Shaping a nanobody against a VRR-NUC domain

How does a binder grip hydrophobic side chains when charged ones lie all around them? That is the problem at this site on the VRR-NUC domain-containing protein from a Caldilineaceae bacterium, where a strand, helices and loops set leucine, isoleucine and methionine among glutamates and arginines. Covering nonpolar surface is generally favorable, but taking water away from a charge is costly unless the charge finds a partner.

The target sequence is: MPRRAAKVDANQNEIVRAIRDAYGPHTVLDLSAVGGGCPDLLIGVRGKNLFAELKTATGKLTNDQIHFHDRWQGQLCVARSLDEVLRIIEMETI

The starting nanobody is: QVQLVESGGGLVQAGGSLRLSCAASGFSIENLNAAWYRQAPGKEREWVAAITGRGGRTRYADSVKGRFTISRDNAKNTVYLQMNSLKPEDTAVYYCNVLSRRGNIVTGDYWGQGTQVTVSA

Computed backbone of the complex, before any changes:
Amino acid sequence: MPRRAAKVDANQNEIVRAIRDAYGPHTVLDLSAVGGGCPDLLIGVRGKNLFAELKTATGKLTNDQIHFHDRWQGQLCVARSLDEVLRIIEMETI
Amino acid sequence: QVQLVESGGGLVQAGGSLRLSCAASGFSIENLNAAWYRQAPGKEREWVAAITGRGGRTRYADSVKGRFTISRDNAKNTVYLQMNSLKPEDTAVYYCNVLSRRGNIVTGDYWGQGTQVTVSA
Repeated sequence: MPRRAAKVDANQNEIVRAIRDAYGPHTVLDLSAVGGGCPDLLIGVRGKNLFAELKTATGKLTNDQIHFHDRWQGQLCVARSLDEVLRIIEMETI
Repeated sequence: QVQLVESGGGLVQAGGSLRLSCAASGFSIENLNAAWYRQAPGKEREWVAAITGRGGRTRYADSVKGRFTISRDNAKNTVYLQMNSLKPEDTAVYYCNVLSRRGNIVTGDYWGQGTQVTVSA
């Protein structure tokens, strides 16, 4: 399923830039083109790897995403804003 | 109704102590990561301290390390911030933040309304 229009894409680019600004250039990998319910980002900070699925405030997980989330046993988050992503990174990489 | 409520703020002289509490209702904080943030007038909200839900590991901002202690009491569904050796620059509204989870997945977070801490010289 393709990602939603430019607003979501602009938000994701802004989020990636902010993560790199806060934690360094090699801390986020864009996985949005992988498919199969794979989360949008892989974030590597302080020795931890965290998948992040980016959604709008009202966005729902697709069936493929639900399937991936149900099976994945590592760190994964669903985040709906830049501030939320940065908080989750800080608190999940202690 | 899901809610976080901070308390324990107030006016205190420099060198004094305060203990903040963040009581959760409508959900359990067990196994959830929690943090305290603060925001002084005209400044950005800044992280102060965090505690993991499992293992009780803690981290502190450099500006408060050695003076502040974050803790939790899961039986009381509450997170605490013990603030010692307070300085005027600690003056801010203090906010509690708790990550929400569904199983192993962080799904968002909860915020309290904040509690004012004012440290006079």

All structures and binding effects here are predicted by computation, not measured in a laboratory. Residues are numbered sequentially along each chain, not by an antibody scheme. Each round alters the running best, which at first is the starting nanobody.

What happens with V106S, in the binder's CDR3 loop? It is predicted to destabilize the complex greatly. Val106 pairs its backbone with the target's strand at Leu76 and Val78, while its side chain rests against the target's Cys77, Ile88 and Glu92. With serine, no reliable binding arrangement emerges. Serine could make the same backbone hydrogen bonds, so the likely loss is the nonpolar packing that supports them.

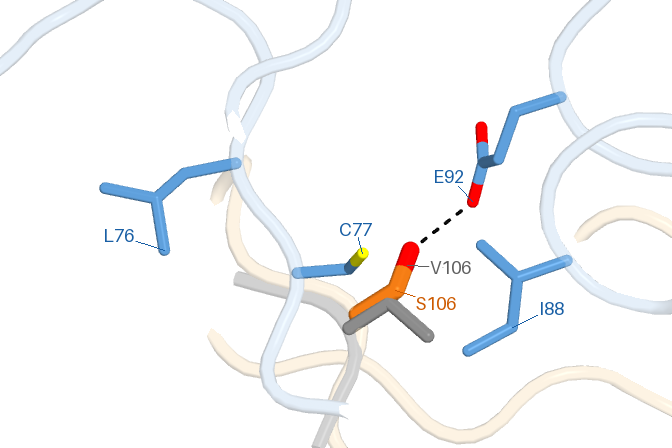
V106S is shown with the old side chain in gray, the new one in orange, and target residues Leu76, Cys77, Ile88 and Glu92 in blue. The close-ups each come from a single predicted structure, whose polar contacts are dashed; the description keeps to bonds found in a majority of the models.

How do I51W and R59H in CDR2 fare alongside R102F and N104E in CDR3? Together they are predicted to destabilize the complex severely, leaving its geometry uncertain. The binder's Ile51 and Arg102 only graze the target, but Arg59 forms a salt bridge with target Glu90, and Asn104 hydrogen-bonds to the target backbone at Gln73 and Gly74. Lost polar contacts or added bulk could be responsible.

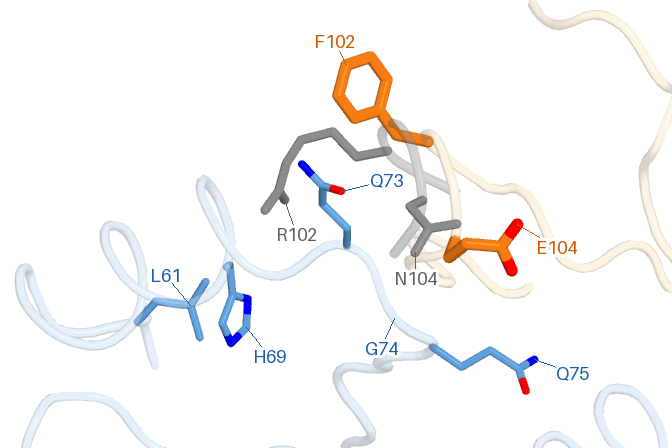
N104E and R102F appear near target residues His69, Gln73 and Gly74.

What about A35E in CDR1 with R102L in CDR3? Strong destabilization is predicted, with no dependable placement of the nanobody. The binder's small Ala35 lies against target Met91. Glutamate would push a charge toward that hydrophobic side chain, a plausible cause, although the round does not separate it from R102L.

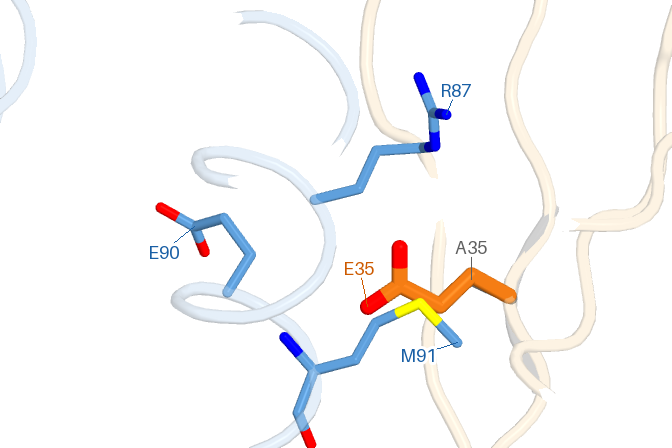
A35E is overlaid on the earlier design's pose, beside target Arg87, Glu90 and Met91.

What follows from combining N33R, A50F, R57E and R102I, across all three CDRs? The set is predicted to destabilize the complex sharply, and the binding mode becomes unclear. The binder's Asn33 hydrogen-bonds to target Glu92 and the backbone of Met91, and its Ala50 touches target Ile94. Both are replaced by much larger residues. Reversing the charge at binder position 57 might suit the nearby target Lys48, but any such benefit is hidden.

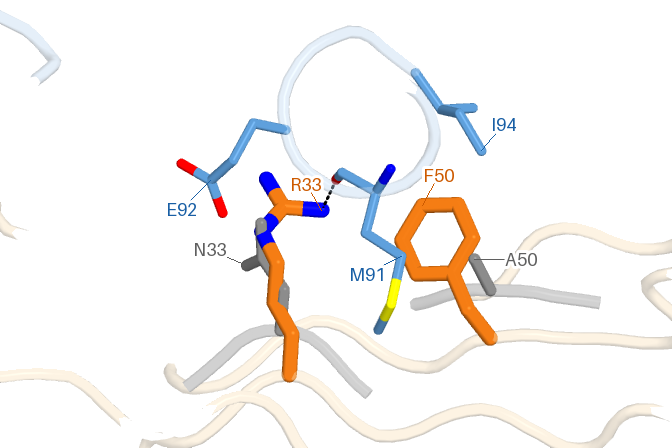
N33R and A50F are drawn with target Met91, Glu92 and Ile94.

And what does A50F do alone? It too is predicted to destabilize the complex greatly, again without a trustworthy bound structure. Alanine's methyl group fits against target Ile94, where a phenyl ring probably lacks room. This change could account for the previous result, though that does not show its companions to be harmless.

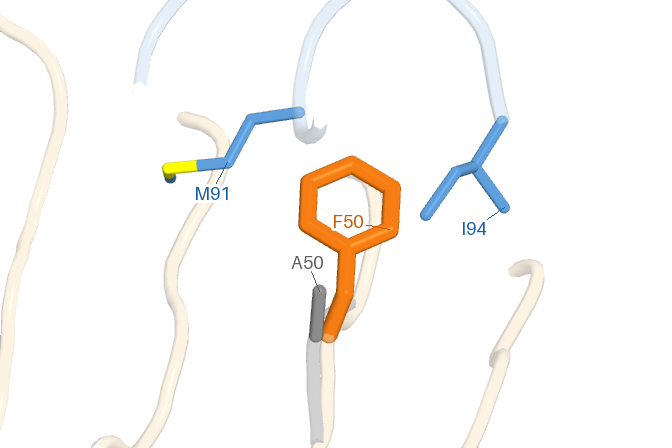
A50F is shown beside target Met91 and Ile94.

Where do R57K in CDR2 and I105V in CDR3 lead? The pair is predicted to stabilize the complex, and both changes enter the running best. Lys57 remains near the like charge of target Lys48. Val105 keeps isoleucine's contacts with target His69 and Leu76 and adds Cys77. The shorter hydrophobic side chain may settle more snugly on the strand, but the lysine could also contribute.

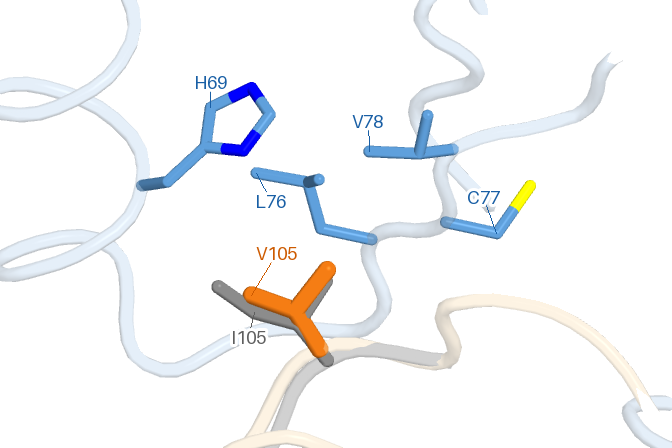
I105V appears with target His69, Leu76, Cys77 and Val78.

What if R59D reverses a charge in CDR2? Predicted stability is about the same, so the running best stays. The binder's Arg59 bridges to target Glu90 and leans on target Ile94 and the positively charged Arg46. Aspartate keeps the Ile94 contact but faces a like charge in Glu90, and binder Ala50 loses touch with Ile94. With both charges nearby on the target, either choice seems to be a compromise.

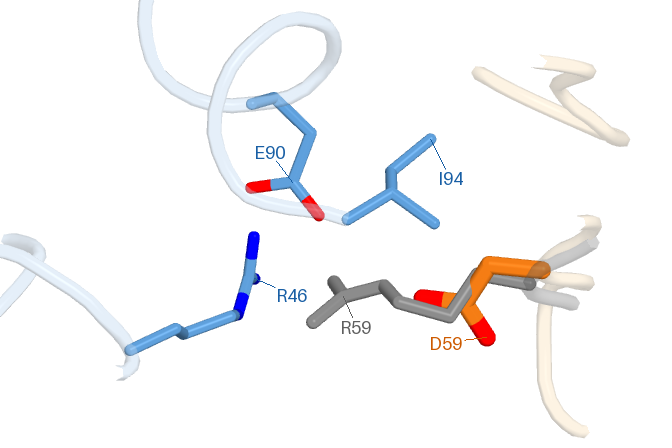
R59D is drawn among target Arg46, Glu90 and Ile94.

How does R59K, which keeps the positive charge, compare? It also leaves predicted stability essentially unchanged and is not kept. Lysine stays near target Arg46 but gives up the Glu90 salt bridge and arginine's packing, while binder Ala50 again parts from target Ile94. A salt bridge that looks valuable can apparently contribute little overall.

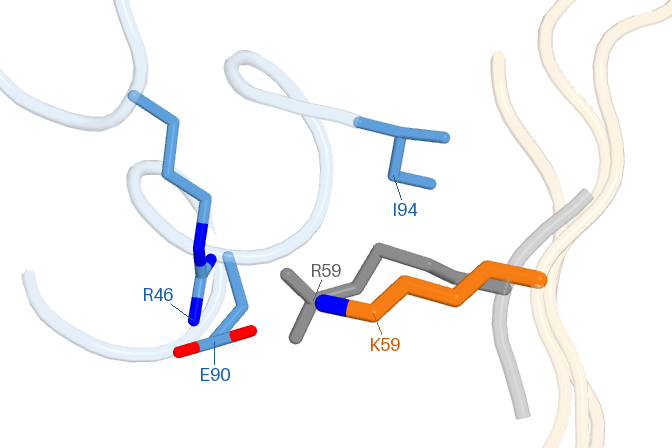
R59K is shown with target Arg46, Glu90 and Ile94.

What comes of L99I and V105K, both in CDR3? They are predicted to destabilize the complex markedly. Ile99 retains leucine's contact with target Met91 but not Glu92. Lys105 trades packing on target His69, Leu76 and Cys77 for a hydrogen bond to the His69 backbone. The binder also loses hydrogen bonds from Val106 to target Val78 and from Asn33 to target Glu92, suggesting that the disturbance spreads across the interface.

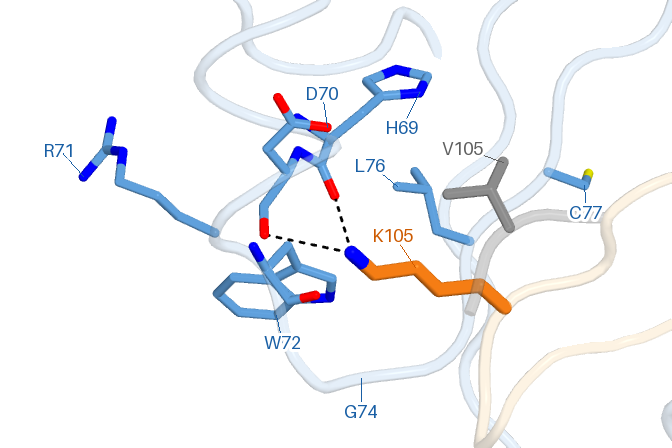
V105K appears with target residues including His69, Leu76 and Cys77.

How does the nanobody respond to A35V in CDR1 with R101P, T107G and G108S in CDR3? The prediction is a large destabilization, with no convincing docked arrangement. Proline removes the salt bridge from binder Arg101 to target Glu92 and constrains the loop, while valine adds bulk beside target Met91. The binder's Thr107 and Gly108 only brush target Val78 and Glu84, but moving a glycine could reshape CDR3. No single cause can be picked out.

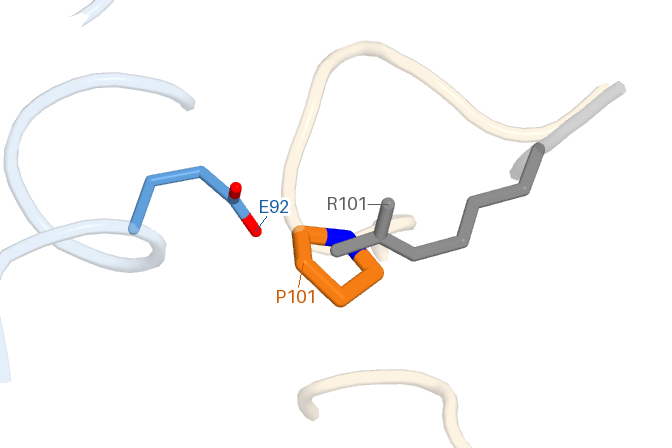
R101P is superimposed on the earlier design's pose, near target Glu92.

What if A35V is paired with N104F in CDR3? This is predicted to destabilize the complex substantially. Val35 still meets target Met91. Phe104 lies against target Gln73 but cannot supply asparagine's hydrogen bond to the Gly74 backbone, and binder Val105 loses contact with target Cys77. The contacts point toward position 104, without clearing the valine at 35.

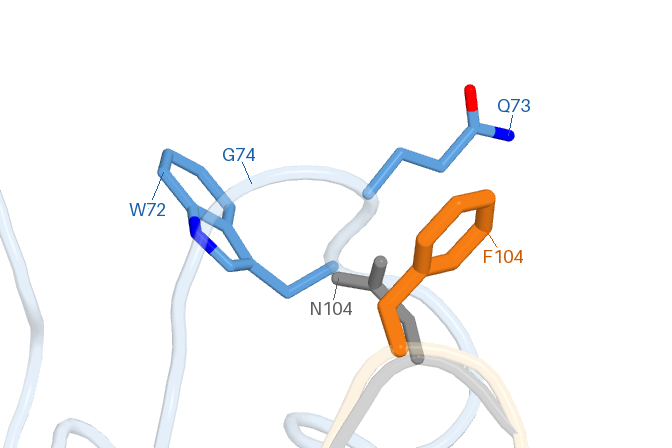
N104F is drawn beside target Trp72, Gln73 and Gly74.

What does removing a CDR3 side chain with D109G do? It is predicted to stabilize the complex and joins the running best. Asp109 forms a salt bridge with target Arg87 but sits near the negative target Glu84. Glycine makes no lasting contact itself, yet Arg87 now hydrogen-bonds to the binder's Asn97 and Gly108 backbone, and rests against Asn97. These new interactions may outweigh the lost bridge.

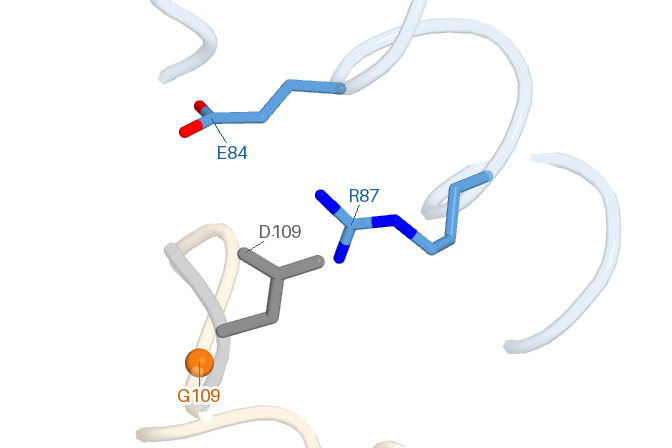
D109G is shown with target Glu84 and Arg87.

What is the effect of R54D, a charge reversal in CDR2? The complex is predicted to be about as stable as before, and the change is not adopted in this round. Neither residue steadily touches the target. Elsewhere, binder Asn33 and Lys57 gain contact with target Ile94 while binder Gly108 loses its hydrogen bond to target Arg87, shifts that may offset each other.

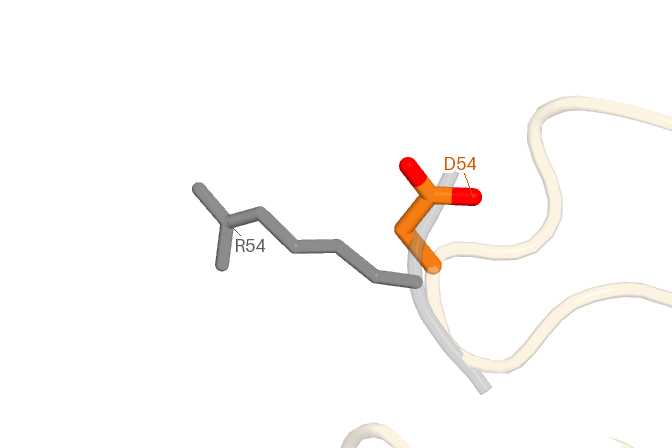
R54D is shown with no target residue close enough to draw.

How do A35S in CDR1, I51T in CDR2, and L99F and G108N in CDR3 work together? They are predicted to destabilize the complex heavily. Ser35 hardly reaches target Met91, Thr51 stays marginal, and Asn108 lacks glycine's backbone hydrogen bond to target Arg87. Phe99 spreads over target Arg87, Ile88 and Met91 but leaves Glu92, and the binder's framework Trp47 loses contact with target Glu90. The ring may disturb the fit, or simply fail to repay the other losses.

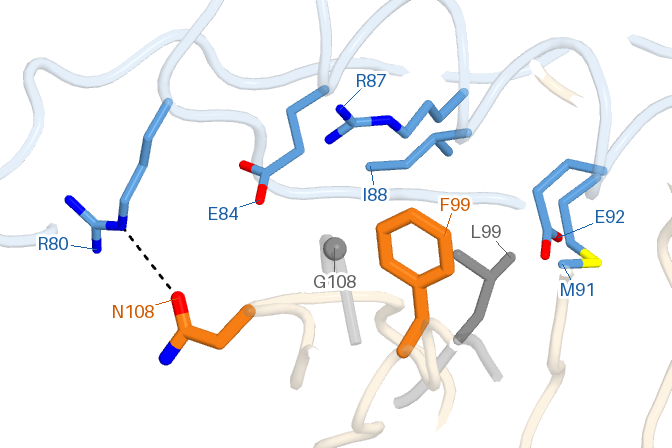
L99F and G108N appear with target residues including Glu84, Arg87, Ile88 and Met91.

And what of L99N with G108S, both in CDR3? A large destabilization is predicted. Asn99 still touches target Met91 and gains hydrogen bonds to target Arg87 and Glu92, while Ser108 loses the backbone bond to Arg87. New hydrogen bonds often just replace ones made with water, so they may not compensate for leucine's hydrophobic surface. Losing glycine's flexibility could matter as well.

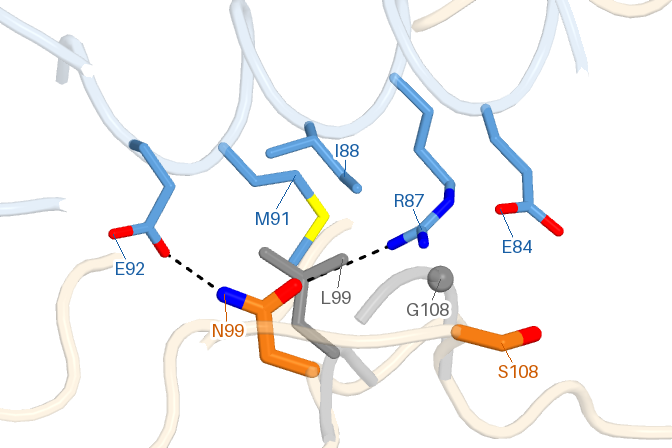
L99N and G108S are drawn near target Glu84, Arg87, Met91 and Glu92.

What results from A34S in CDR1, R54D in CDR2, and T107V and G109E in CDR3? The combination is predicted to stabilize the complex, and all four changes pass into the running best. Ser34 and Val107 only skim the target, like their predecessors, and Asp54 stays clear of it. Glu109 lies along target Glu84 and Arg87 and forms a salt bridge with Arg87, although binder Asn97 loses its hydrogen bond there. Glutamate's extra length may allow packing that aspartate lacks, despite the same unfavorable charge near Glu84, but its effect is not isolated.

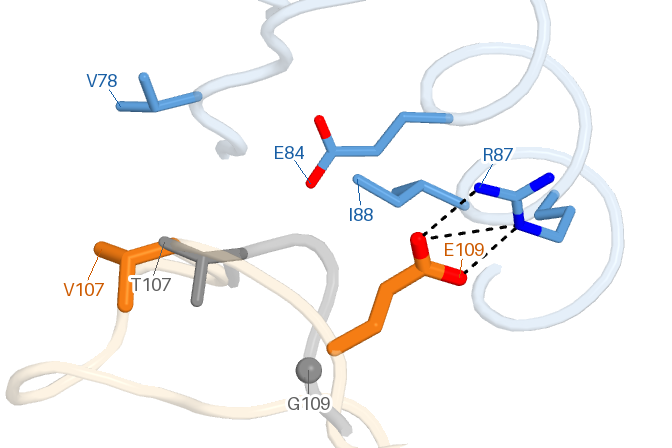
G109E and T107V are shown with target Val78, Glu84, Arg87 and Ile88.

How does S34E in CDR1 fare with R59N in CDR2? The pair is predicted to destabilize the complex greatly. Asn59 gives up arginine's contacts with target Arg46 and Glu90, and binder Glu109 stops packing against target Glu84. Glu34, like serine, scarcely meets target Met91. Since aspartate and lysine are tolerated at 59 in an earlier design, the charge at 34 may be involved, but the contacts do not settle it.

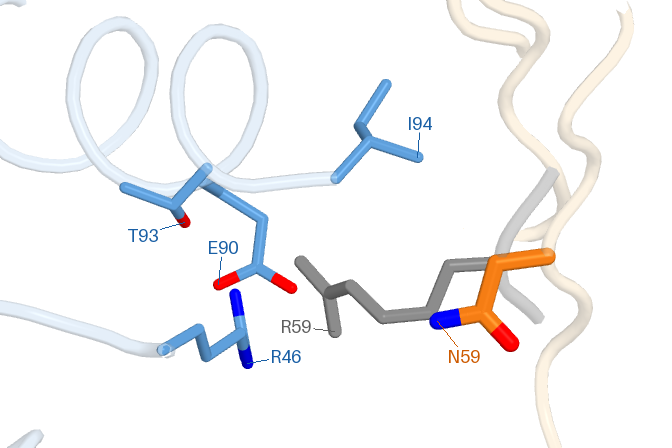
R59N appears beside target Arg46, Glu90, Thr93 and Ile94.

What happens when N33R in CDR1 accompanies L99R, N104Y and E109S in CDR3? They are predicted to destabilize the complex severely, and no credible bound geometry remains. The changes replace side chains that hydrogen-bond to target Met91, Glu92, Gln73 and Gly74, put a charge where leucine covers Met91, and remove the salt bridge to target Arg87. Any of these could contribute.

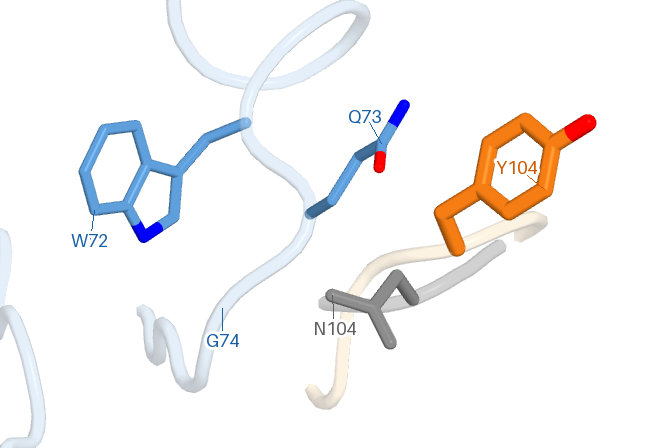
N104Y is laid over the earlier design's pose, near target Trp72, Gln73 and Gly74.

The best design overall carries A34S, R54D, R57K, I105V, T107V and D109E relative to the start, and is predicted to form a far more stable complex. Its sequence is: QVQLVESGGGLVQAGGSLRLSCAASGFSIENLNSAWYRQAPGKEREWVAAITGDGGKTRYADSVKGRFTISRDNAKNTVYLQMNSLKPEDTAVYYCNVLSRRGNVVVGEYWGQGTQVTVSA

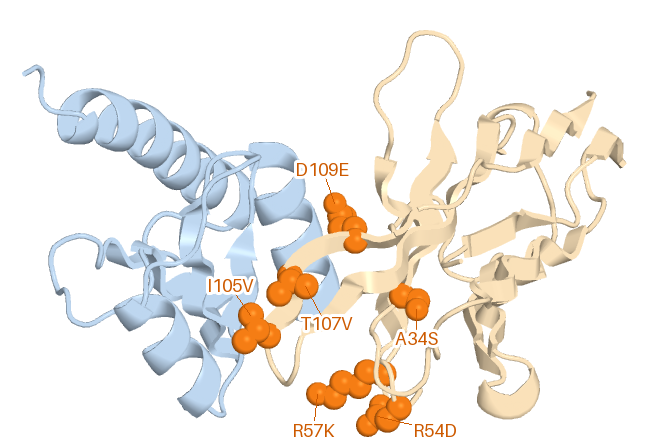
The whole final complex is shown with the target in pale blue, the binder in pale orange, and side chains that differ from the start as orange spheres.

What, then, does this target want from a binder? The predictions favor a CDR3 that pairs with the target strand from Leu76 to Val78, with compact hydrophobic residues at binder positions 105 and 106. Valine at 106 has the most direct support. Around target Met91 and Ile94, they favor alanine at binder position 50 and, on evidence from combined changes, alanine at 35 and leucine at 99.

Around this packing, the favored design keeps Asn33 and Asn104 for hydrogen bonds to the target backbone, and Arg101 for a salt bridge to target Glu92. Target Arg87 is met by the binder's framework Tyr37 and Trp111 and by Glu109, and designs with glycine or glutamate at 109 fare better than those with aspartate. Binder positions 54 and 59 tolerate either charge. The predictions argue most clearly against serine at 106 and a bulky ring at 50, and more tentatively against charges at 34, 35 or 105 and against replacing Leu99, Asn104 or Gly108.